The target was a PKD domain-containing protein from Kribbella, possibly a single domain of it: MKVQPNGRTLVNLDTIVYTDDSKMTRTTVTLLGFPVVVEATPISYTWSFGDGSPALTTSTPGKAYPSKEITHKYMKRAAVSLTLTTNYAARFNVADTGWQYVDGTVPITGPATPLLVREAVPVLVDPGR

The starting design was a 63-residue minibinder: MKKEIKVIIDGEERTFWFSVDKKNDIVYIYKNENAYLRAEADIDSYILEDFVREVAKNYGKLL

Predicted complex (target, then binder):
């Protein structure tokens, strides 16, 4: 997953989340001596913001700045960990015998993304006192 | 070196100036030399002026 600003954000700033993982993937594995072709397509995205807010599920992967398609505002200074769970529709084909669909979705949770939530600090300098 | 920016806050155009300490990931946003914001953030995630505008929109009212 991608986060903007990355690594450090500010309280009450729109923090953007997105992923580049929006395409069908195809992988061939060997199972019990047979080639198995697995195709997985992202169909939804569940974002965990790490601040006690409810997770957000979207049908789109989001976009980088300036789109602000998917944003979250942190309201307290904290160190948080964000995660993305990508929900896949999957099908497989054992040794070219035909396609079979996996029932339901396959949720895959990526690695945690650390983020430090800080504040912009006003500084007022008294030149005479 | 400071660069000028303009942002709309509460329907009013405000002028600020900014400078960057890129070594420490700090942005300074000035109303004048005696009133400024200090913000820690990863500046490389944005085009710099756009990040400065977002910070000024959210925090500039404090100046």
């Amino acid at each position: 997953m991608k986060v903007q600003p990355n690594g450090r954000t500010l309280v009450n700033l729109d923090t953007i989340v997105y992923t580049d993982d929006s395409k069908m993937t195809r992988t061939t594995v060997t199972l019990l001596g047979f080639p198995v072709v697995v195709e997985a397509t992202p169909i939804s995205y569940t974002w965990s913001f790490g601040d006690g807010s409810p997770a957000l599920t979207t049908s789109t992967p989001g976009k980088a700045y300036p789109s602000k398609e998917i944003t979250h505002k942190y309201m307290k200074r904290a160190a948080v960990s964000l995660t993305l769970t990508t929900n896949y529709a999957a099908r497989f084909n054992v040794a070219d015998t035909g396609w079979q669909y996996v029932d339901g979705t396959v949720p895959i949770t990526g690695p945690a993304t650390p983020l430090l939530v800080r504040e912009a600090v006003p500084v007022l300098v008294d030149p005479g006192r | 070196m400071k660069k000028e920016i303009k942002v709309i806050i509460d329907g009013e155009e405000r002028t600020f100036w900014f400078s960057v300490d890129k070594k420490n990931d700090i942005v300074y946003i000035y109303k004048n030399e005696n009133a400024y914001l200090r913000a820690e953030a990863d500046i490389d995630s944005y085009i710099l002026e756009d990040f400065v505008r977002e910070v000024a929109k959210n925090y500039g009212k404090l100046l």

The site combined a target strand around Val121 to Val123 with the stretch from Gln4 to Asp14 and a loop bearing Tyr65 and Lys68. The binder's fourth strand paired with that target strand through the backbones of Tyr36 and Arg38, while its helix lay against the target's Leu10, Leu13 and Tyr65. All structures and effects described here came from computation, and none was measured in an experiment.

The first round changed the binder's Tyr59 to Phe, and predicted binding was much weaker. Tyrosine had rested against the target's Leu10 and Ala120 and hydrogen-bonded to the backbone of Val11. The variant could not be placed reliably on the target. Phenylalanine lacks only the hydroxyl, which suggested that this hydrogen bond helped anchor the helix.

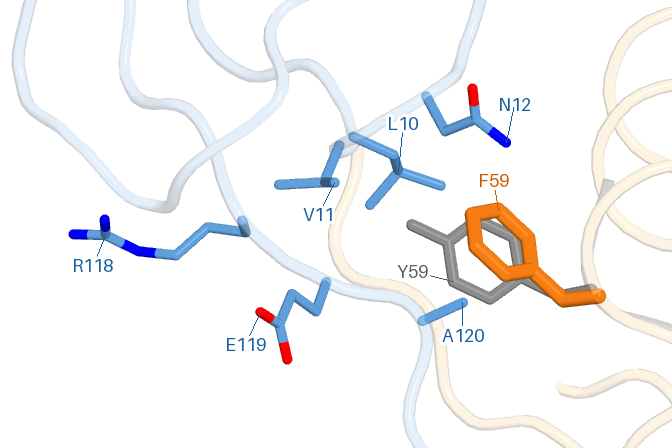
Tyr59 to Phe near the target's Leu10, Val11 and Ala120, with the old side chain gray, the new one orange and target residues blue. In every panel, a dashed line is a polar contact in that particular model; only those that persist from model to model count as bonds in the text.

Swapping Asn58 to Met, also on the binder's helix, was predicted to be deleterious. Asparagine had only grazed the target's Asn12 and Leu13, whereas methionine packed against Asn12 alone. Its long, flexible chain may have gained too little to pay for being held still.

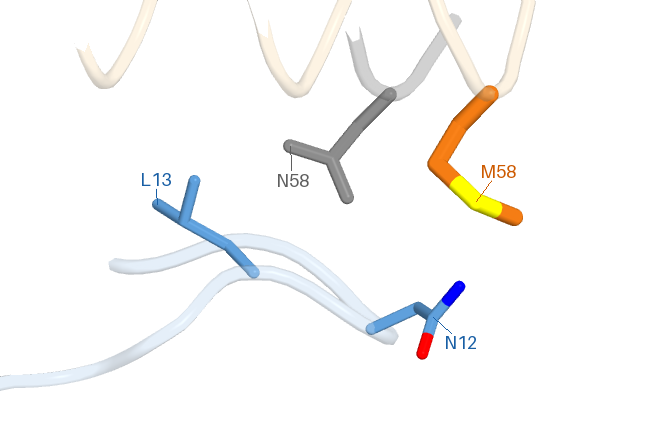
Asn58 to Met beside the target's Asn12 and Leu13.

The next round combined Arg38 to Lys, Phe51 to Met and Glu54 to Tyr, and predicted affinity fell. Lys38 kept the backbone bond to the target's Val121, but Met51 lost phenylalanine's contact with Leu13. Tyr54 gave up a salt bridge to the target's Lys68 in exchange for packing on Asn12 and Leu13 and a hydrogen bond to the Asn12 backbone. The binder's Val55 also left the target's Leu10. No single swap could be blamed.

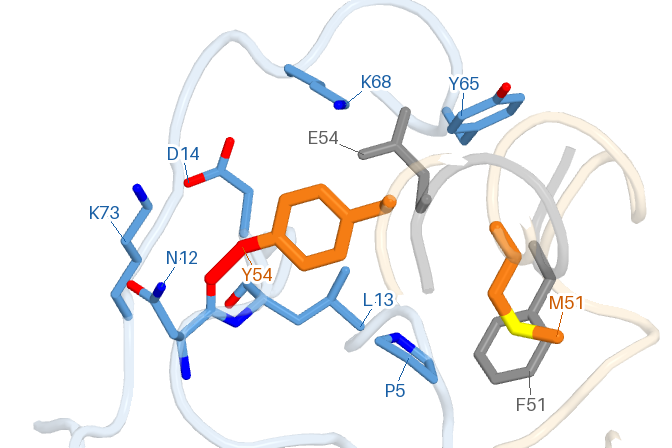
Glu54 to Tyr and Phe51 to Met, with the target's Asn12, Leu13 and Lys68.

Changing Phe51 to Val on its own was predicted to destabilize the complex. Valine still reached the target's Leu13, and the binder's Asn58 gained a hydrogen bond to the target's Asn12 backbone, so the contacts did not explain the loss. Valine's modest fit to helices may have contributed.

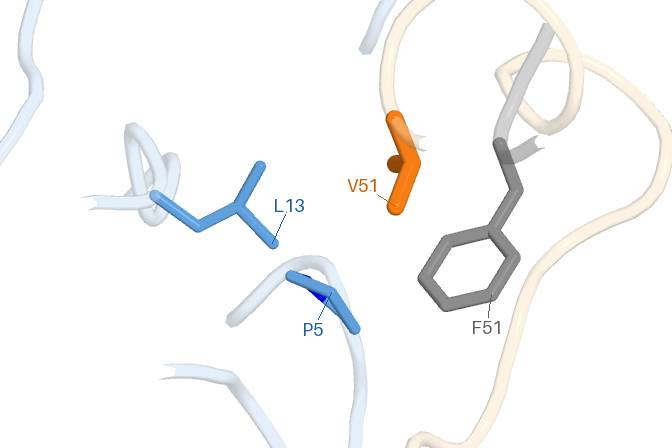
Phe51 to Val near the target's Pro5 and Leu13.

With Asn58 to Val, predicted binding was stronger, and this variant became the best design so far. Valine packed against both Asn12 and Leu13 of the target, which asparagine had merely brushed. Set beside the methionine result, this suggested that the spot rewarded a compact nonpolar side chain rather than hydrophobicity alone.

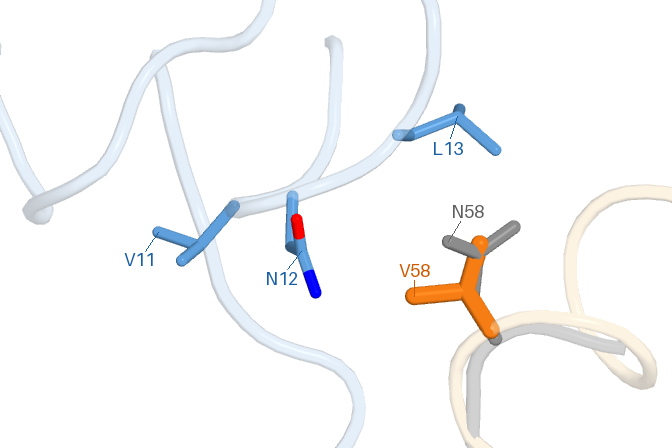
Asn58 to Val beside the target's Val11, Asn12 and Leu13.

Tyr36 to Ile, Ser45 to Gln and Val58 to Trp were then made together, and predicted affinity fell sharply. The binder's Tyr36 had paired with and leaned on the target's Val123, Ser45 had hydrogen-bonded to Gln4 and Asn6, and Val58 had covered Asn12 and Leu13. No dependable binding arrangement emerged. Tryptophan may have been too bulky, but three separate patches had changed at once.

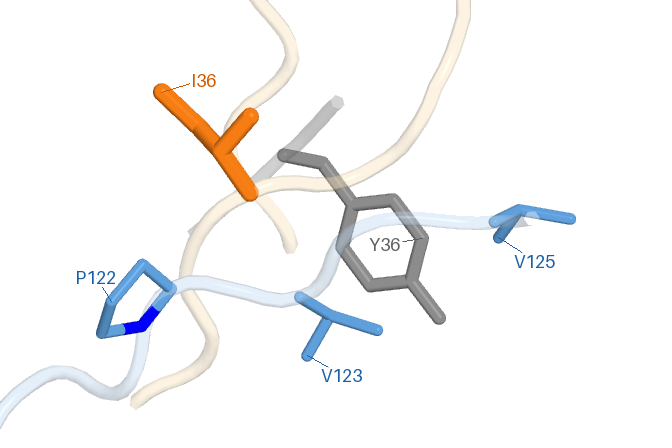
Tyr36 to Ile, laid onto the earlier design's pose, with the target's Pro122, Val123 and Val125.

The swap of Ala35 to Lys was predicted to be strongly deleterious. Alanine, on the binder's pairing strand, had sat lightly by the target's Val123 and Leu124. Lysine instead met the target's Asp126, and the binder as a whole docked differently. A long, charged side chain probably did not fit the original arrangement beside these nonpolar residues.

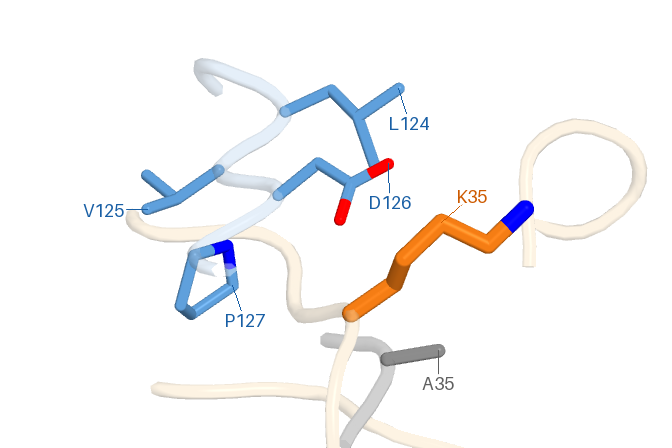
Ala35 to Lys, with the old binder laid onto the new pose, near the target's Leu124 to Pro127.

A round of Asp42 to Asn, Tyr46 to Phe and Tyr59 to Val left predicted binding far weaker. Beforehand, the binder's Asp42 had touched the target's Asn6, and Tyr46 had lain against Gln4, Pro5 and Tyr65. Afterwards the binder's position was uncertain. Losing Tyr59 might have been enough, given the first round, so little could be inferred about the two loop swaps.

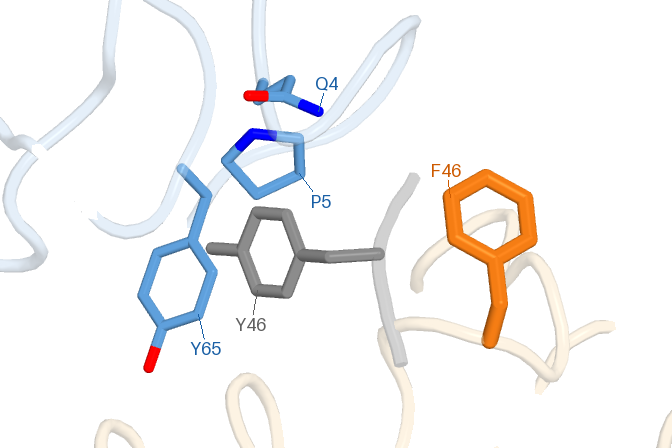
Tyr46 to Phe, laid onto the earlier design's pose, with the target's Gln4, Pro5 and Tyr65.

Replacing Ala41 with Leu was predicted to be beneficial, and the swap joined Val58 in the best design so far. Alanine had scarcely reached the target's Arg8, while leucine extended from the binder's strand to Pro5, Thr9 and Leu10, apparently filling spare nonpolar space. The binder's Ile47 and Phe51 also gained contact with the target's Tyr65, and Val55 with Leu13, although the binder's loop lost some contacts with the target's Gln4 and Asn6.

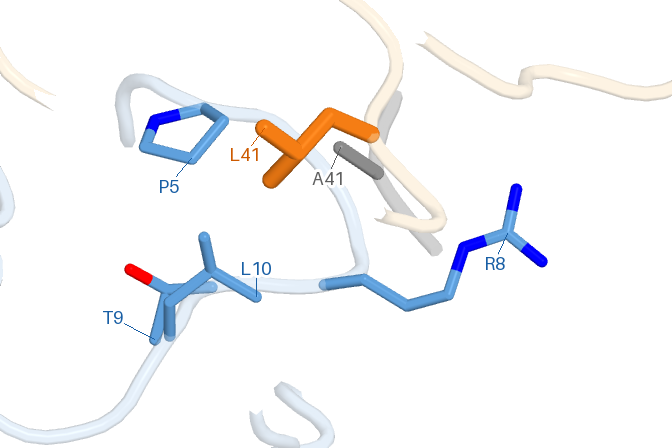
Ala41 to Leu among the target's Pro5, Arg8, Thr9 and Leu10.

Ile47 to Ser, in the binder's loop, was predicted to be neutral and was not kept. Serine lost isoleucine's packing on the target's Tyr65, and the binder's Ala39 and Leu41 drew away from the target's Leu10. In return, the binder's Leu41 and Ser45 gained backbone hydrogen bonds to the target's Arg8 and Gln4, respectively. The changes may have offset each other, and a nonpolar residue seemed dispensable here.

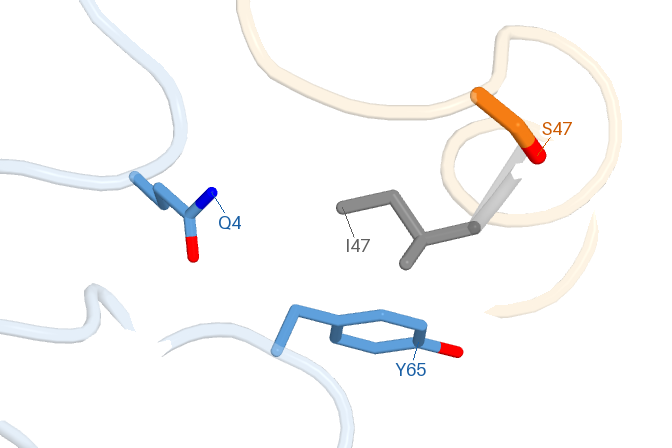
Ile47 to Ser near the target's Gln4 and Tyr65.

When Tyr59 was changed to Lys, predicted affinity dropped steeply, and no trustworthy pose was found. Lysine can donate hydrogen bonds, but it has no ring to lay against the target's Leu10 and Ala120, and it would bring a charge to that nonpolar patch. The position appeared to need tyrosine's combination of a ring and a hydroxyl within reach of the target's Val11.

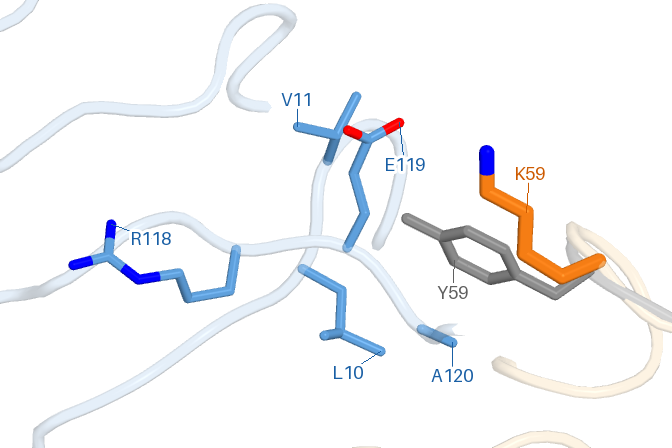
Tyr59 to Lys, laid onto the earlier design's pose, with the target's Leu10, Val11 and Ala120.

Tyr36 to Phe was predicted to destabilize the complex greatly, again leaving the binder's placement in doubt. Tyrosine had packed on the target's Val123 and bonded to it backbone to backbone, both of which phenylalanine should be able to do. The contacts therefore offered no explanation for why the hydroxyl mattered.

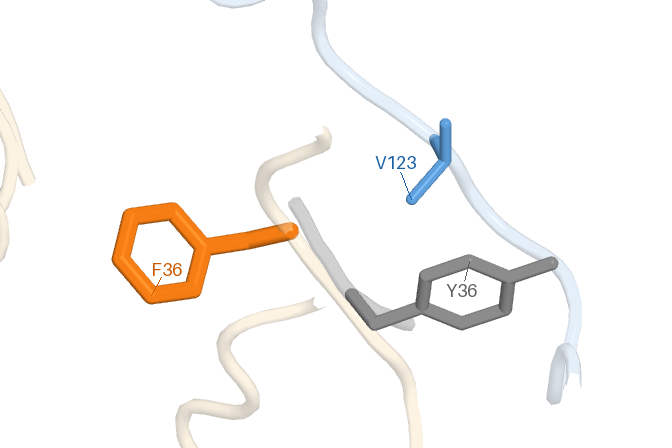
Tyr36 to Phe beside the target's Val123.

The following round made Asp44 to Ser, Ile47 to Asp and Phe51 to Leu; predicted affinity rose, and all three entered the best design so far. Position 44 had no lasting target contact before or after, and Asp47 gave up the target's Tyr65. Phe51 had packed on the target's Pro5, Leu13 and Tyr65, whereas leucine only skimmed Pro5. The gain in contact came at the binder's Asp42, which settled against the target's Pro5 and Asn6 and hydrogen-bonded to the Asn6 backbone. The swaps may have let the loop seat better, but none could be credited individually.

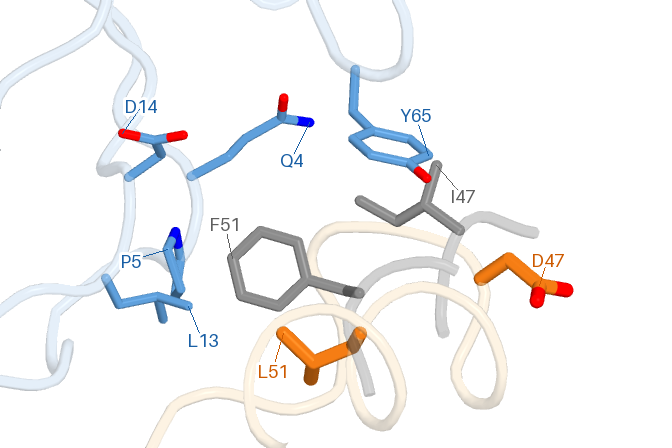
Phe51 to Leu and Ile47 to Asp, with the target's Gln4, Pro5, Leu13 and Tyr65.

Leu41 to Ala, Lys57 to Glu and Val58 to Asn together made predicted binding much weaker. Ala41 still touched the target's Leu10, and position 57 had no stable target contact in either form. Asn58 formed hydrogen bonds with the target's Asn12 but lost Leu13, while the binder's Val55 and Tyr59 both came off the target's Leu10. Two swaps reversed earlier gains, so thinner nonpolar packing was a plausible cause, though the charge reversal at 57 was never tested alone.

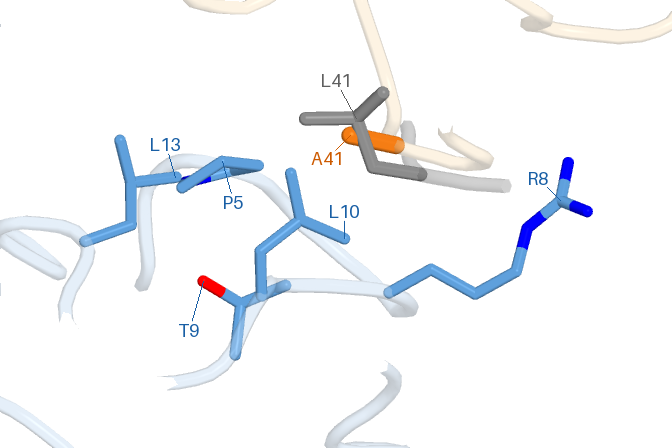
Leu41 to Ala near the target's Pro5, Arg8, Thr9 and Leu10.

The combination of Tyr36 to Met, Leu37 to Tyr and Tyr59 to Phe was predicted to be highly deleterious. Met36 kept the backbone pairing and packed on the target's Val123 and Val125, and Tyr37 touched Val121 as well as Pro122. Phe59, however, held only the target's Ala120, losing Leu10 and the bond to Val11. The binder's Asn34, Ala39 and Leu62 also lost their holds on the target's Val125, Ala120 and Pro122. This agreed with the earlier results at position 59, without isolating it.

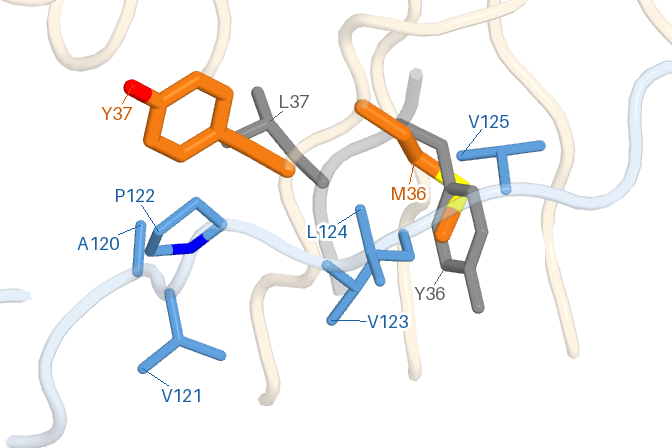
Tyr36 to Met and Leu37 to Tyr along the target's Ala120 to Val125.

With Asp42 to Pro, predicted affinity fell. Aspartate had hydrogen-bonded to the target's Asn6 backbone and paired backbone to backbone with Arg8. Proline packed on the target's Pro5, Asn6 and Arg8 but made neither bond. It has no backbone NH or polar side chain, and its packing apparently could not make up for that.

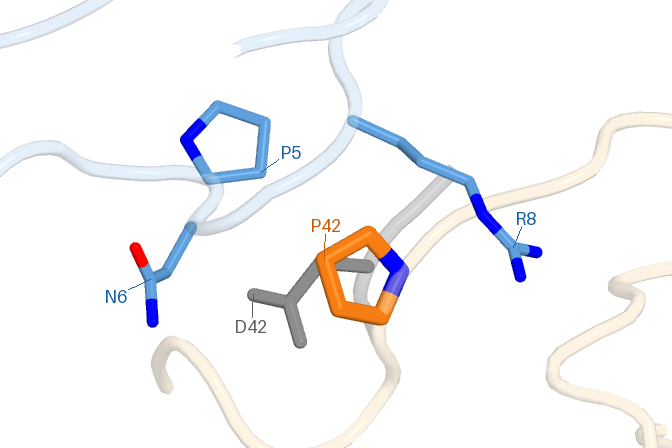
Asp42 to Pro beside the target's Pro5, Asn6 and Arg8.

The best design overall carried Ala41 to Leu, Asp44 to Ser, Ile47 to Asp, Phe51 to Leu and Asn58 to Val. Its interface was modelled with confidence, and its predicted binding was much stronger than that of the starting design.

Its sequence was: MKKEIKVIIDGEERTFWFSVDKKNDIVYIYKNENAYLRAELDISSYDLEDLVREVAKVYGKLL

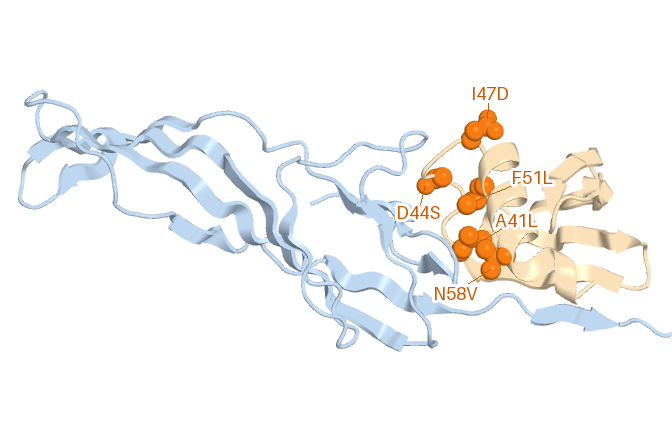
The whole final complex, with the target pale blue, the binder pale orange and side chains that differ from the start as orange spheres.

The predictions favored a binder that paired its backbone, through positions 34, 36 and 38, with the target's Val125, Val123 and Val121. They favored tyrosine at binder position 36 and at 59, where the ring covered the target's Leu10 and Ala120 and the hydroxyl could reach Val11. The target's nonpolar patch at Leu10 and Leu13 was best served by leucine at binder position 41 and compact valine at 58. In the binder's loop, Asp42 and Ser45 supplied hydrogen bonds to the target's Gln4, Asn6 and Arg8, while position 47 tolerated polar residues. Binder glutamates at 40 and 54 met the target's Arg8, Arg118 and Lys68, though their worth was not tested separately. The predictions argued against replacing Tyr36 or Tyr59, even with phenylalanine, and against lysine at binder position 35, proline at 42, valine at 51 and methionine at 58.